Interviewer: The target is a bacterial NlpC/P60 domain-containing protein, with this sequence: MSKVKLDGYLNKHISEICGVGYNKNSDNHCAHFVSHVLGLNFGYTCGMMVHSSQSAGSIRVQEIFPKCKQVGSWDTLNDSLECGLVFITRASNVNIQDKTMLNVPRKHVGIFYGKDIKKVWHYSNSRNRVVSQSIEEFSYHYRAPDNALFWGSFPEGIRL

The starting minibinder is: DELDFIDRFHDFEQFFEYLRRRGRIRSRSDLEAVARELARRYLSSPEDREEAREEAERFRRRYL

Predicted starting complex, target first:
Amino acid sequence: MSKVKLDGYLNKHISEICGVGYNKNSDNHCAHFVSHVLGLNFGYTCGMMVHSSQSAGSIRVQEIFPKCKQVGSWDTLNDSLECGLVFITRASNVNIQDKTMLNVPRKHVGIFYGKDIKKVWHYSNSRNRVVSQSIEEFSYHYRAPDNALFWGSFPEGIRL
Amino acid sequence: DELDFIDRFHDFEQFFEYLRRRGRIRSRSDLEAVARELARRYLSSPEDREEAREEAERFRRRYL
């Protein structure tokens, strides 16, 4: 069951999830967590950061976003999509039509799940562990007023 | 190229500090050169440019 799998990650440090040793608290692990949960290895990976040939996970938010089958602003989320990716960044960083996201700081990604009320499982870099939050709580991840939420359906062949 | 890895960091200030520790930023002139290159490569929006400018100014004041 997808929620049971996601809850199994709660409170884990990235070192309990990543087997190749890319686990310093000073690094951004939001995409890193998502990629290990979903088996994503697009673009630059945690293995490349530590010069390992082992199977590894994608670590760049802007490299995951284009690989989603569909993307959109959060307010366009279809009620039938109960599980997927949620992103927060400045709206100006995102081009939905091109499925692109700029290579800039202050981008975050999590996995949302829920039929009527959705929650987000994501790696909190400030707490150095996996947490879950309501969509509303997640929407405050960055304080700038032009931040926005975006959804993405899982890439081809990927399921939770 | 170290500038390509800007997304590894939580914000622009953390990235500038990383570059300072590596000797890439030793002066206001170095910081301005890095900021100009970032804007050329990655910062297409006024909001991102303003954020980068604010964080660069905070970095300059803290580390001179």

All structures and binding outcomes here are predictions, with no measurements behind them.

In the binder's first helix, D7 forms a salt bridge with target R60, hydrogen-bonds to Q62 and rests against N103. What does D7S do?

Designer: Predicted affinity is lower, so the starting design remains our template. The variant cannot be placed reliably on the target. Serine presumably gives up aspartate's interactions and brings nothing in exchange.

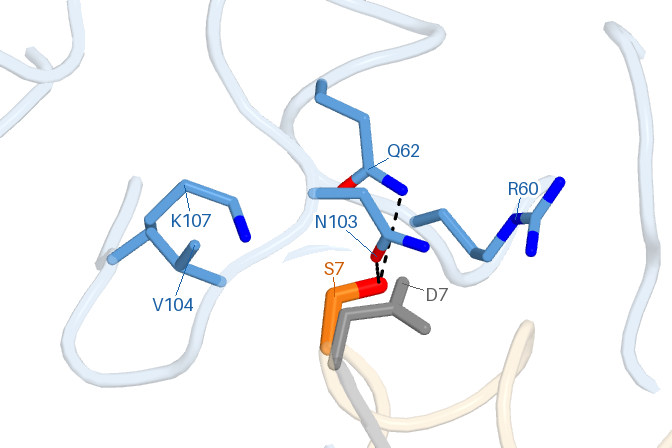
D7S, with the old side chain in gray, the new one in orange, and target residues including R60, Q62 and N103 in blue. The close-ups each come from a single predicted structure, whose polar contacts are dashed; the discussion ignores those that don't recur across predictions.

Interviewer: Next door, binder R8 pairs with target D27, touches M49 and shares a backbone hydrogen bond with N28. How does R8P fare?

Designer: It ranks lower, with no dependable model of the complex. Proline has neither a positive charge nor a backbone NH, so it probably sacrifices the salt bridge and may distort the helix too.

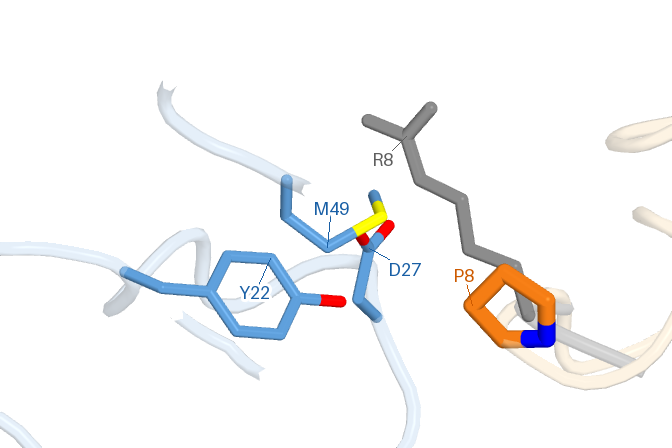
R8P beside target Y22, D27 and M49.

Interviewer: F12, in the binder's second helix, lies against target P105. What about F12Y?

Designer: Predicted affinity is essentially unchanged, and the template keeps F12. Tyrosine still covers P105, suggesting that either ring serves. Elsewhere, binder Q14 and S45 lose hydrogen bonds to target S26 and S92, while binder E47 no longer sits near the like charge of target D146.

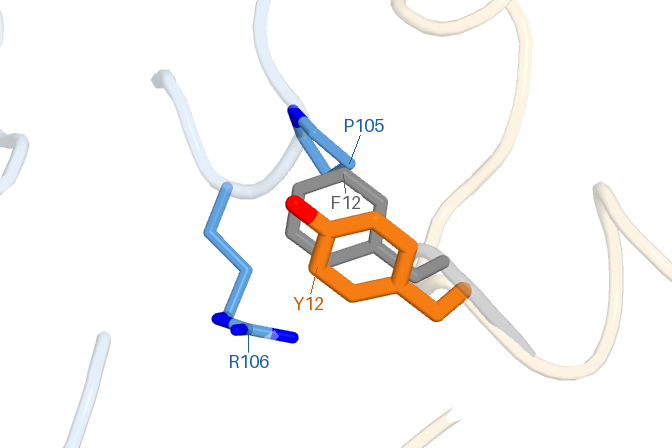
F12Y with target P105 and R106.

Interviewer: Back at binder R8, the partner of target D27, what happens with R8D?

Designer: That is predicted to weaken binding, and no trustworthy arrangement emerges. Aspartate would likely repel D27. Like proline, it also removes the long side chain that reaches target M49.

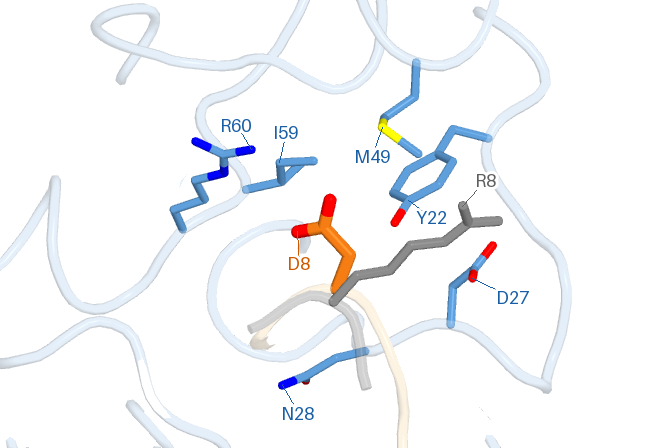
R8D among target residues including D27, N28 and M49.

Interviewer: D7Y puts an aromatic ring where the binder's aspartate meets target R60, Q62 and N103. What is the result?

Designer: It is computed to be unfavorable, and the binder's position becomes uncertain. My inference is that tyrosine forfeits the acid's interactions and is too bulky for this spot.

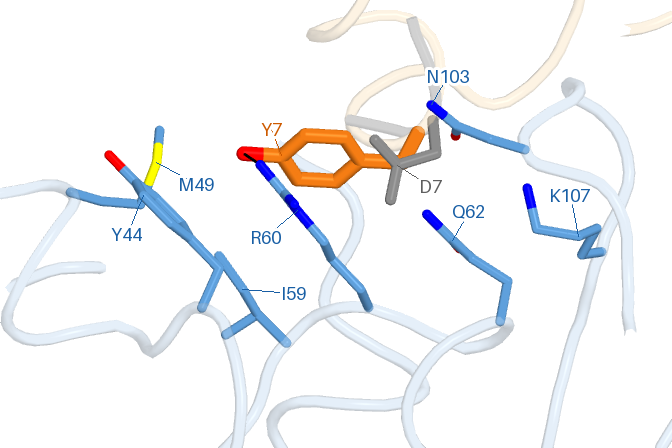
D7Y with nearby target residues including R60, Q62 and N103.

Interviewer: In the binder's fourth helix, E47 leans on target R90 but is also near the acidic D146. How does E47I compare?

Designer: It ranks below the template and yields no reliable complex. Any relief from D146 is apparently outweighed, perhaps because a flexible acid suits R90 better than a branched hydrocarbon does.

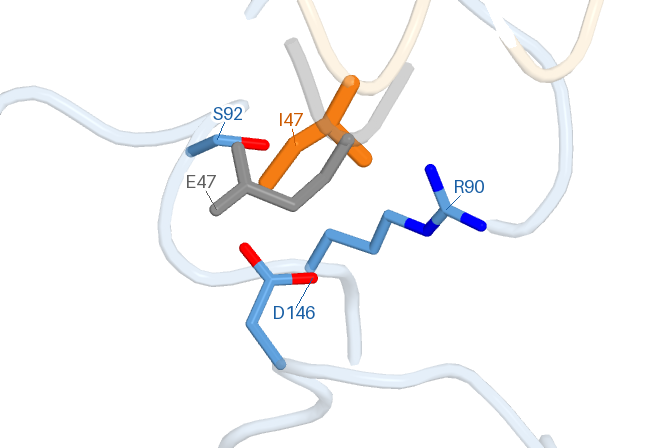
E47I near target R90, S92 and D146.

Interviewer: D7G removes the binder side chain that bonds to target R60 and Q62 altogether. What follows?

Designer: Predicted affinity is higher, and D7G enters the template. The G7 backbone hydrogen-bonds to target N103 and K107. Its neighbors adjust too: binder R8 gains a hydrogen bond to target Y22, and binder F9 gains a backbone bond with target R106, although some packing against target D27 and N28 goes. Glycine's small size and flexibility may let the main chain settle in a way that serine and tyrosine cannot, repaying the lost salt bridge.

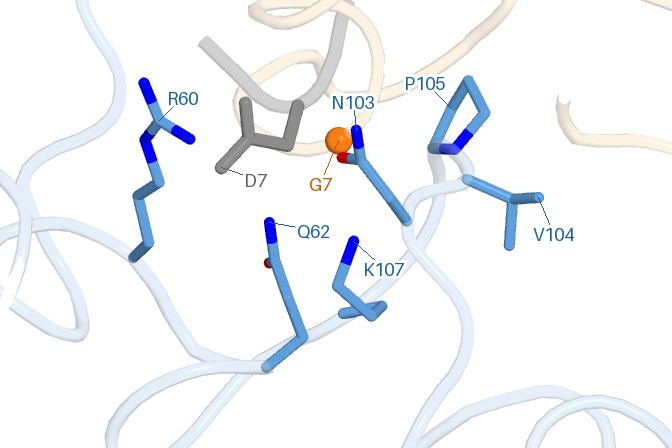
D7G amid target residues including R60, Q62, N103 and K107.

Interviewer: In this template, the binder's loop residue H10 sits against target Y142 and bonds backbone to backbone with R106. What does H10Q give?

Designer: It ranks far lower, without a credible bound structure. Glutamine can form hydrogen bonds, but it may be a poor substitute for a flat ring against Y142.

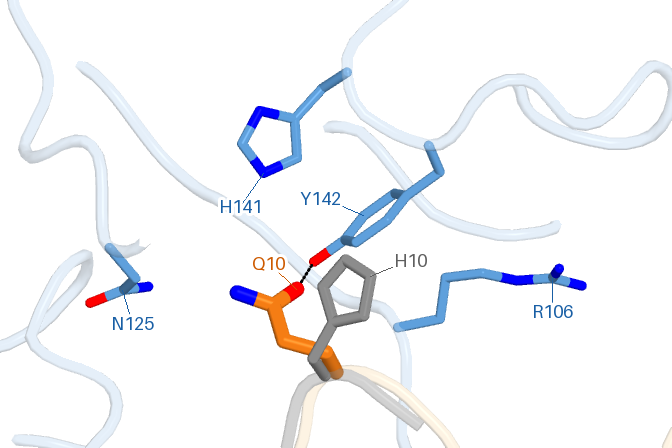
H10Q with target R106, N125, H141 and Y142.

Interviewer: I6, in the binder's first helix, nestles against target N103 and P105. And I6F?

Designer: Predicted affinity is much lower. The placement is too uncertain to read contacts from, but both residues are hydrophobic, so shape is the likely issue: the larger ring may not fit.

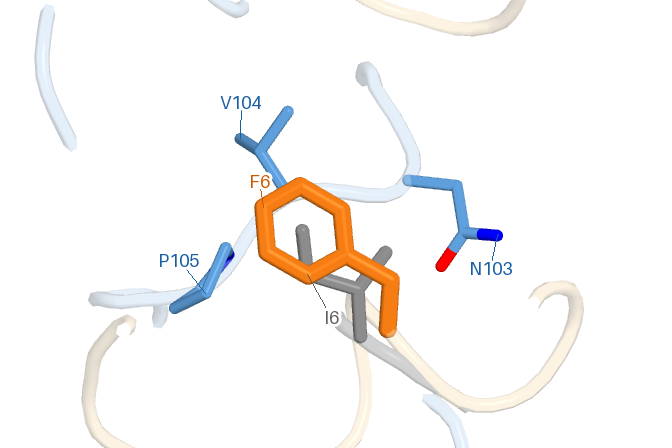
I6F beside target N103, V104 and P105.

Interviewer: Binder G7 reaches target N103 and K107 through its backbone. What if G7E puts an acid back there?

Designer: That is computed to be strongly unfavorable, with no convincing fit to the target. Glutamate could in principle pair with target R60, but its side chain probably disrupts the backbone arrangement that glycine allows.

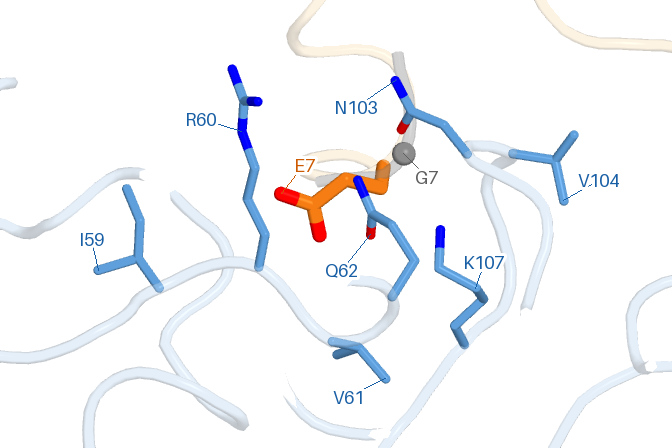
G7E among target residues including R60, N103 and K107.

Interviewer: Y42, in the binder's third helix, also contacts target N103. Where does Y42Q rank?

Designer: Far below the template, and the complex is no longer modelled with confidence. The broad ring may provide a surface for N103, support the binder's own fold, or both.

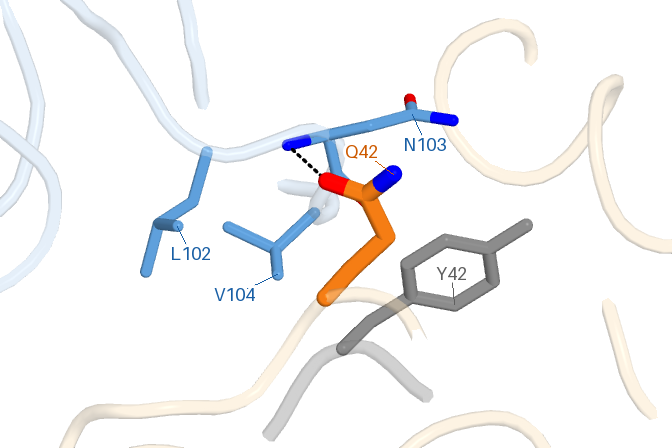
Y42Q next to target L102, N103 and V104.

Interviewer: S45, in a binder loop, only grazes target S92. What is the effect of S45T?

Designer: It is predicted to strengthen binding, so the template now carries D7G+S45T. Threonine brushes target L102 as well as S92. Its extra methyl group might fill a little space or steady the loop, but such light contacts do not really explain the gain.

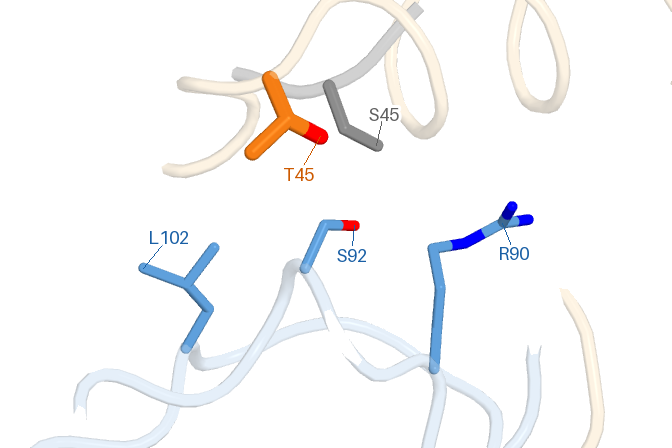
S45T with target R90, S92 and L102.

Interviewer: H10L swaps the binder's ring at target Y142 for an aliphatic side chain. How does that go?

Designer: The variant ranks much lower. Leucine keeps the backbone bond to target R106 but lies against N125 instead of Y142. This suggests that hydrophobicity alone cannot replace histidine's fit against the tyrosine.

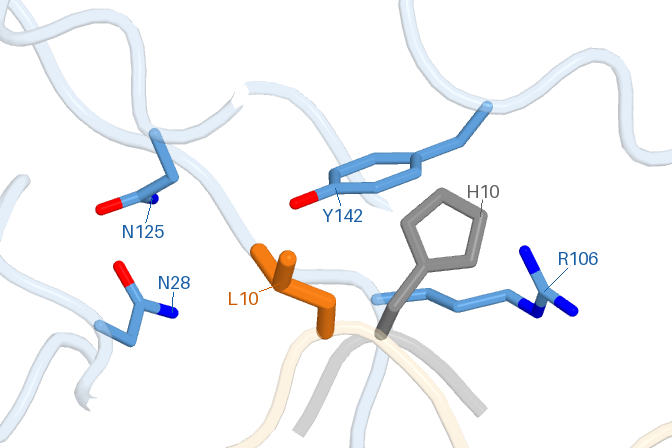
H10L near target N28, R106, N125 and Y142.

Interviewer: F5, in the binder's first helix, touches target Y44, M49 and R60. What does F5L change?

Designer: Predicted affinity is lower. Leucine retains only Y44, probably because it spans less surface. Farther away, binder D48 loses its salt bridge to target R90, while binder E51 and E55 gain contacts with target R106, so the cause may not be purely local.

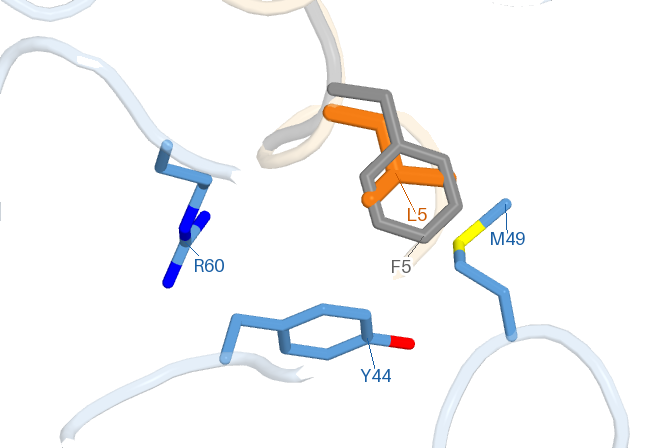
F5L alongside target Y44, M49 and R60.

Interviewer: Q14, in the binder's second helix, has no lasting contact with the target in this template. What about Q14K?

Designer: It ranks about level, and Q14 stays. Lysine finds no steady partner either, which plausibly explains why the added charge matters so little.

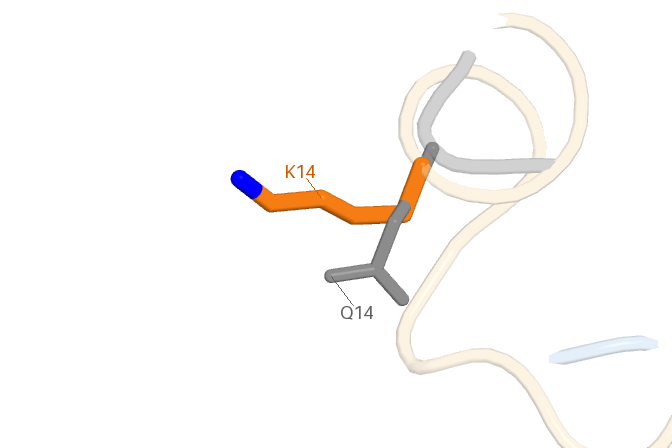
Q14K, with no target residue close enough to be drawn.

Interviewer: With T45 in place, binder H10 still meets target Y142 and R106. How does H10Q fare on this template?

Designer: It is again predicted to weaken binding greatly. This time the contacts can be read: glutamine keeps the R106 backbone bond and hydrogen-bonds to Y142, but the packing against that tyrosine is gone. Taken with leucine, this points to histidine's ring as the useful feature.

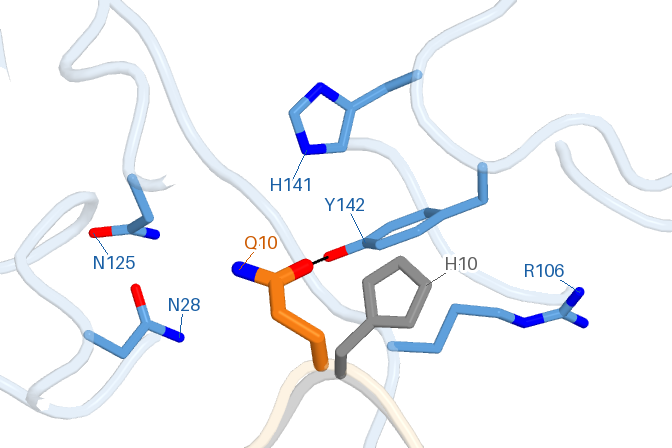
H10Q amid target residues including R106, N125 and Y142.

Interviewer: Binder E47 still rests against target R90. What happens with E47M?

Designer: Predicted affinity is far lower, and no reliable binding mode appears. Methionine is long and unbranched like glutamate, so the missing carboxylate is the likeliest fault it shares with isoleucine, even though E47 shows no salt bridge to R90.

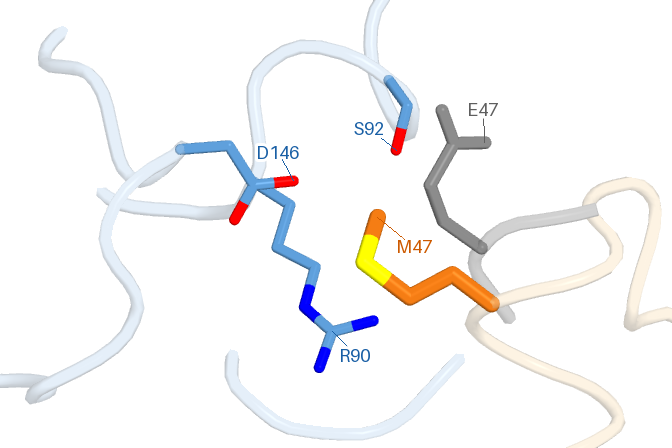
E47M beside target R90, S92 and D146.

Interviewer: In the same binder helix, D48 forms a salt bridge with target R90 and touches V104. What does D48N do?

Designer: It is computed to be favorable and joins the template. Asparagine keeps V104 and trades the salt bridge for a hydrogen bond to target N93. Meanwhile, binder E51 gains packing against target R106, and binder F5 loses touch with target M49. A neutral amide may ease the crowding of negative charge between binder E47 and E51, which both still engage R90.

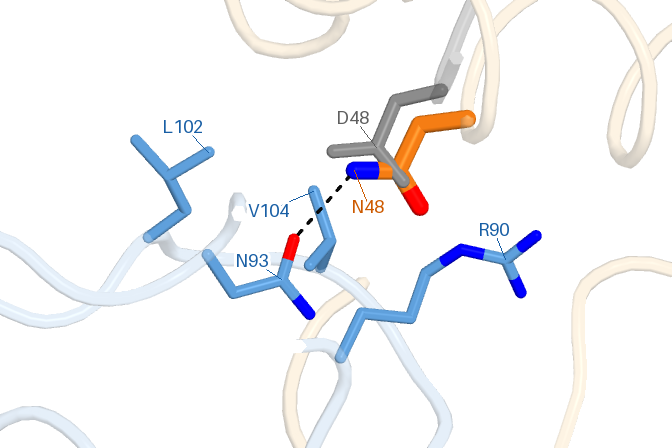
D48N with target R90, N93, L102 and V104.

Interviewer: Which design is best overall?

Designer: D7G+S45T+D48N, which ranks far higher than the start and has a confidently predicted interface. Its sequence is: DELDFIGRFHDFEQFFEYLRRRGRIRSRSDLEAVARELARRYLSTPENREEAREEAERFRRRYL

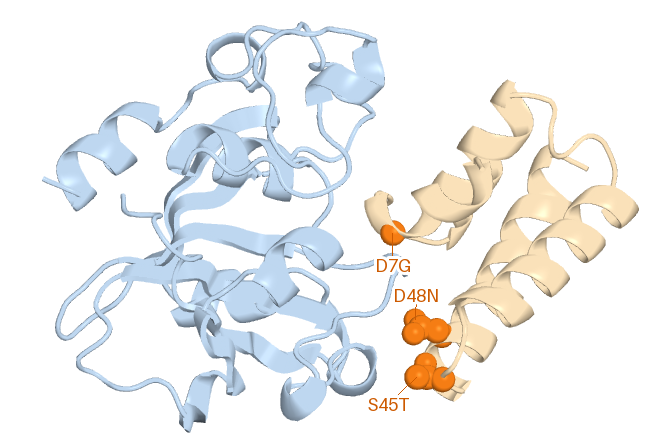
The whole final complex, with the target in pale blue, the binder in pale orange, and the side chains that differ from the start as orange spheres.

Interviewer: So what does this target want from a binder?

Designer: The predictions favor a close backbone fit along binder residues 4 to 10, with hydrogen bonds to target N28, R60, N103, R106 and K107. Glycine is the best of the residues tried at position 7. Around it, they favor an aromatic F5 against target Y44, the branched I6 against N103 and P105, a positive R8 for D27, and the H10 ring against Y142.

Farther along the binder, they favor the Y42 ring at target N103, threonine at 45, glutamate at 47 beside target R90, and a neutral amide at 48 reaching target N93. Binder D4, E51 and E55 form modelled salt bridges with the target's arginines, though no variant tests them. Position 12 accepts phenylalanine or tyrosine, and position 14 glutamine or lysine.

The changes to avoid, by these predictions, are serine, tyrosine or an acid at 7, proline or aspartate at 8, a bulky ring at 6, loss of the rings at 5, 10 or 42, and hydrophobic replacements at 47. A salt bridge is not always worth keeping: at both 7 and 48, predicted affinity is higher with a residue that gives one up and makes new hydrogen bonds instead.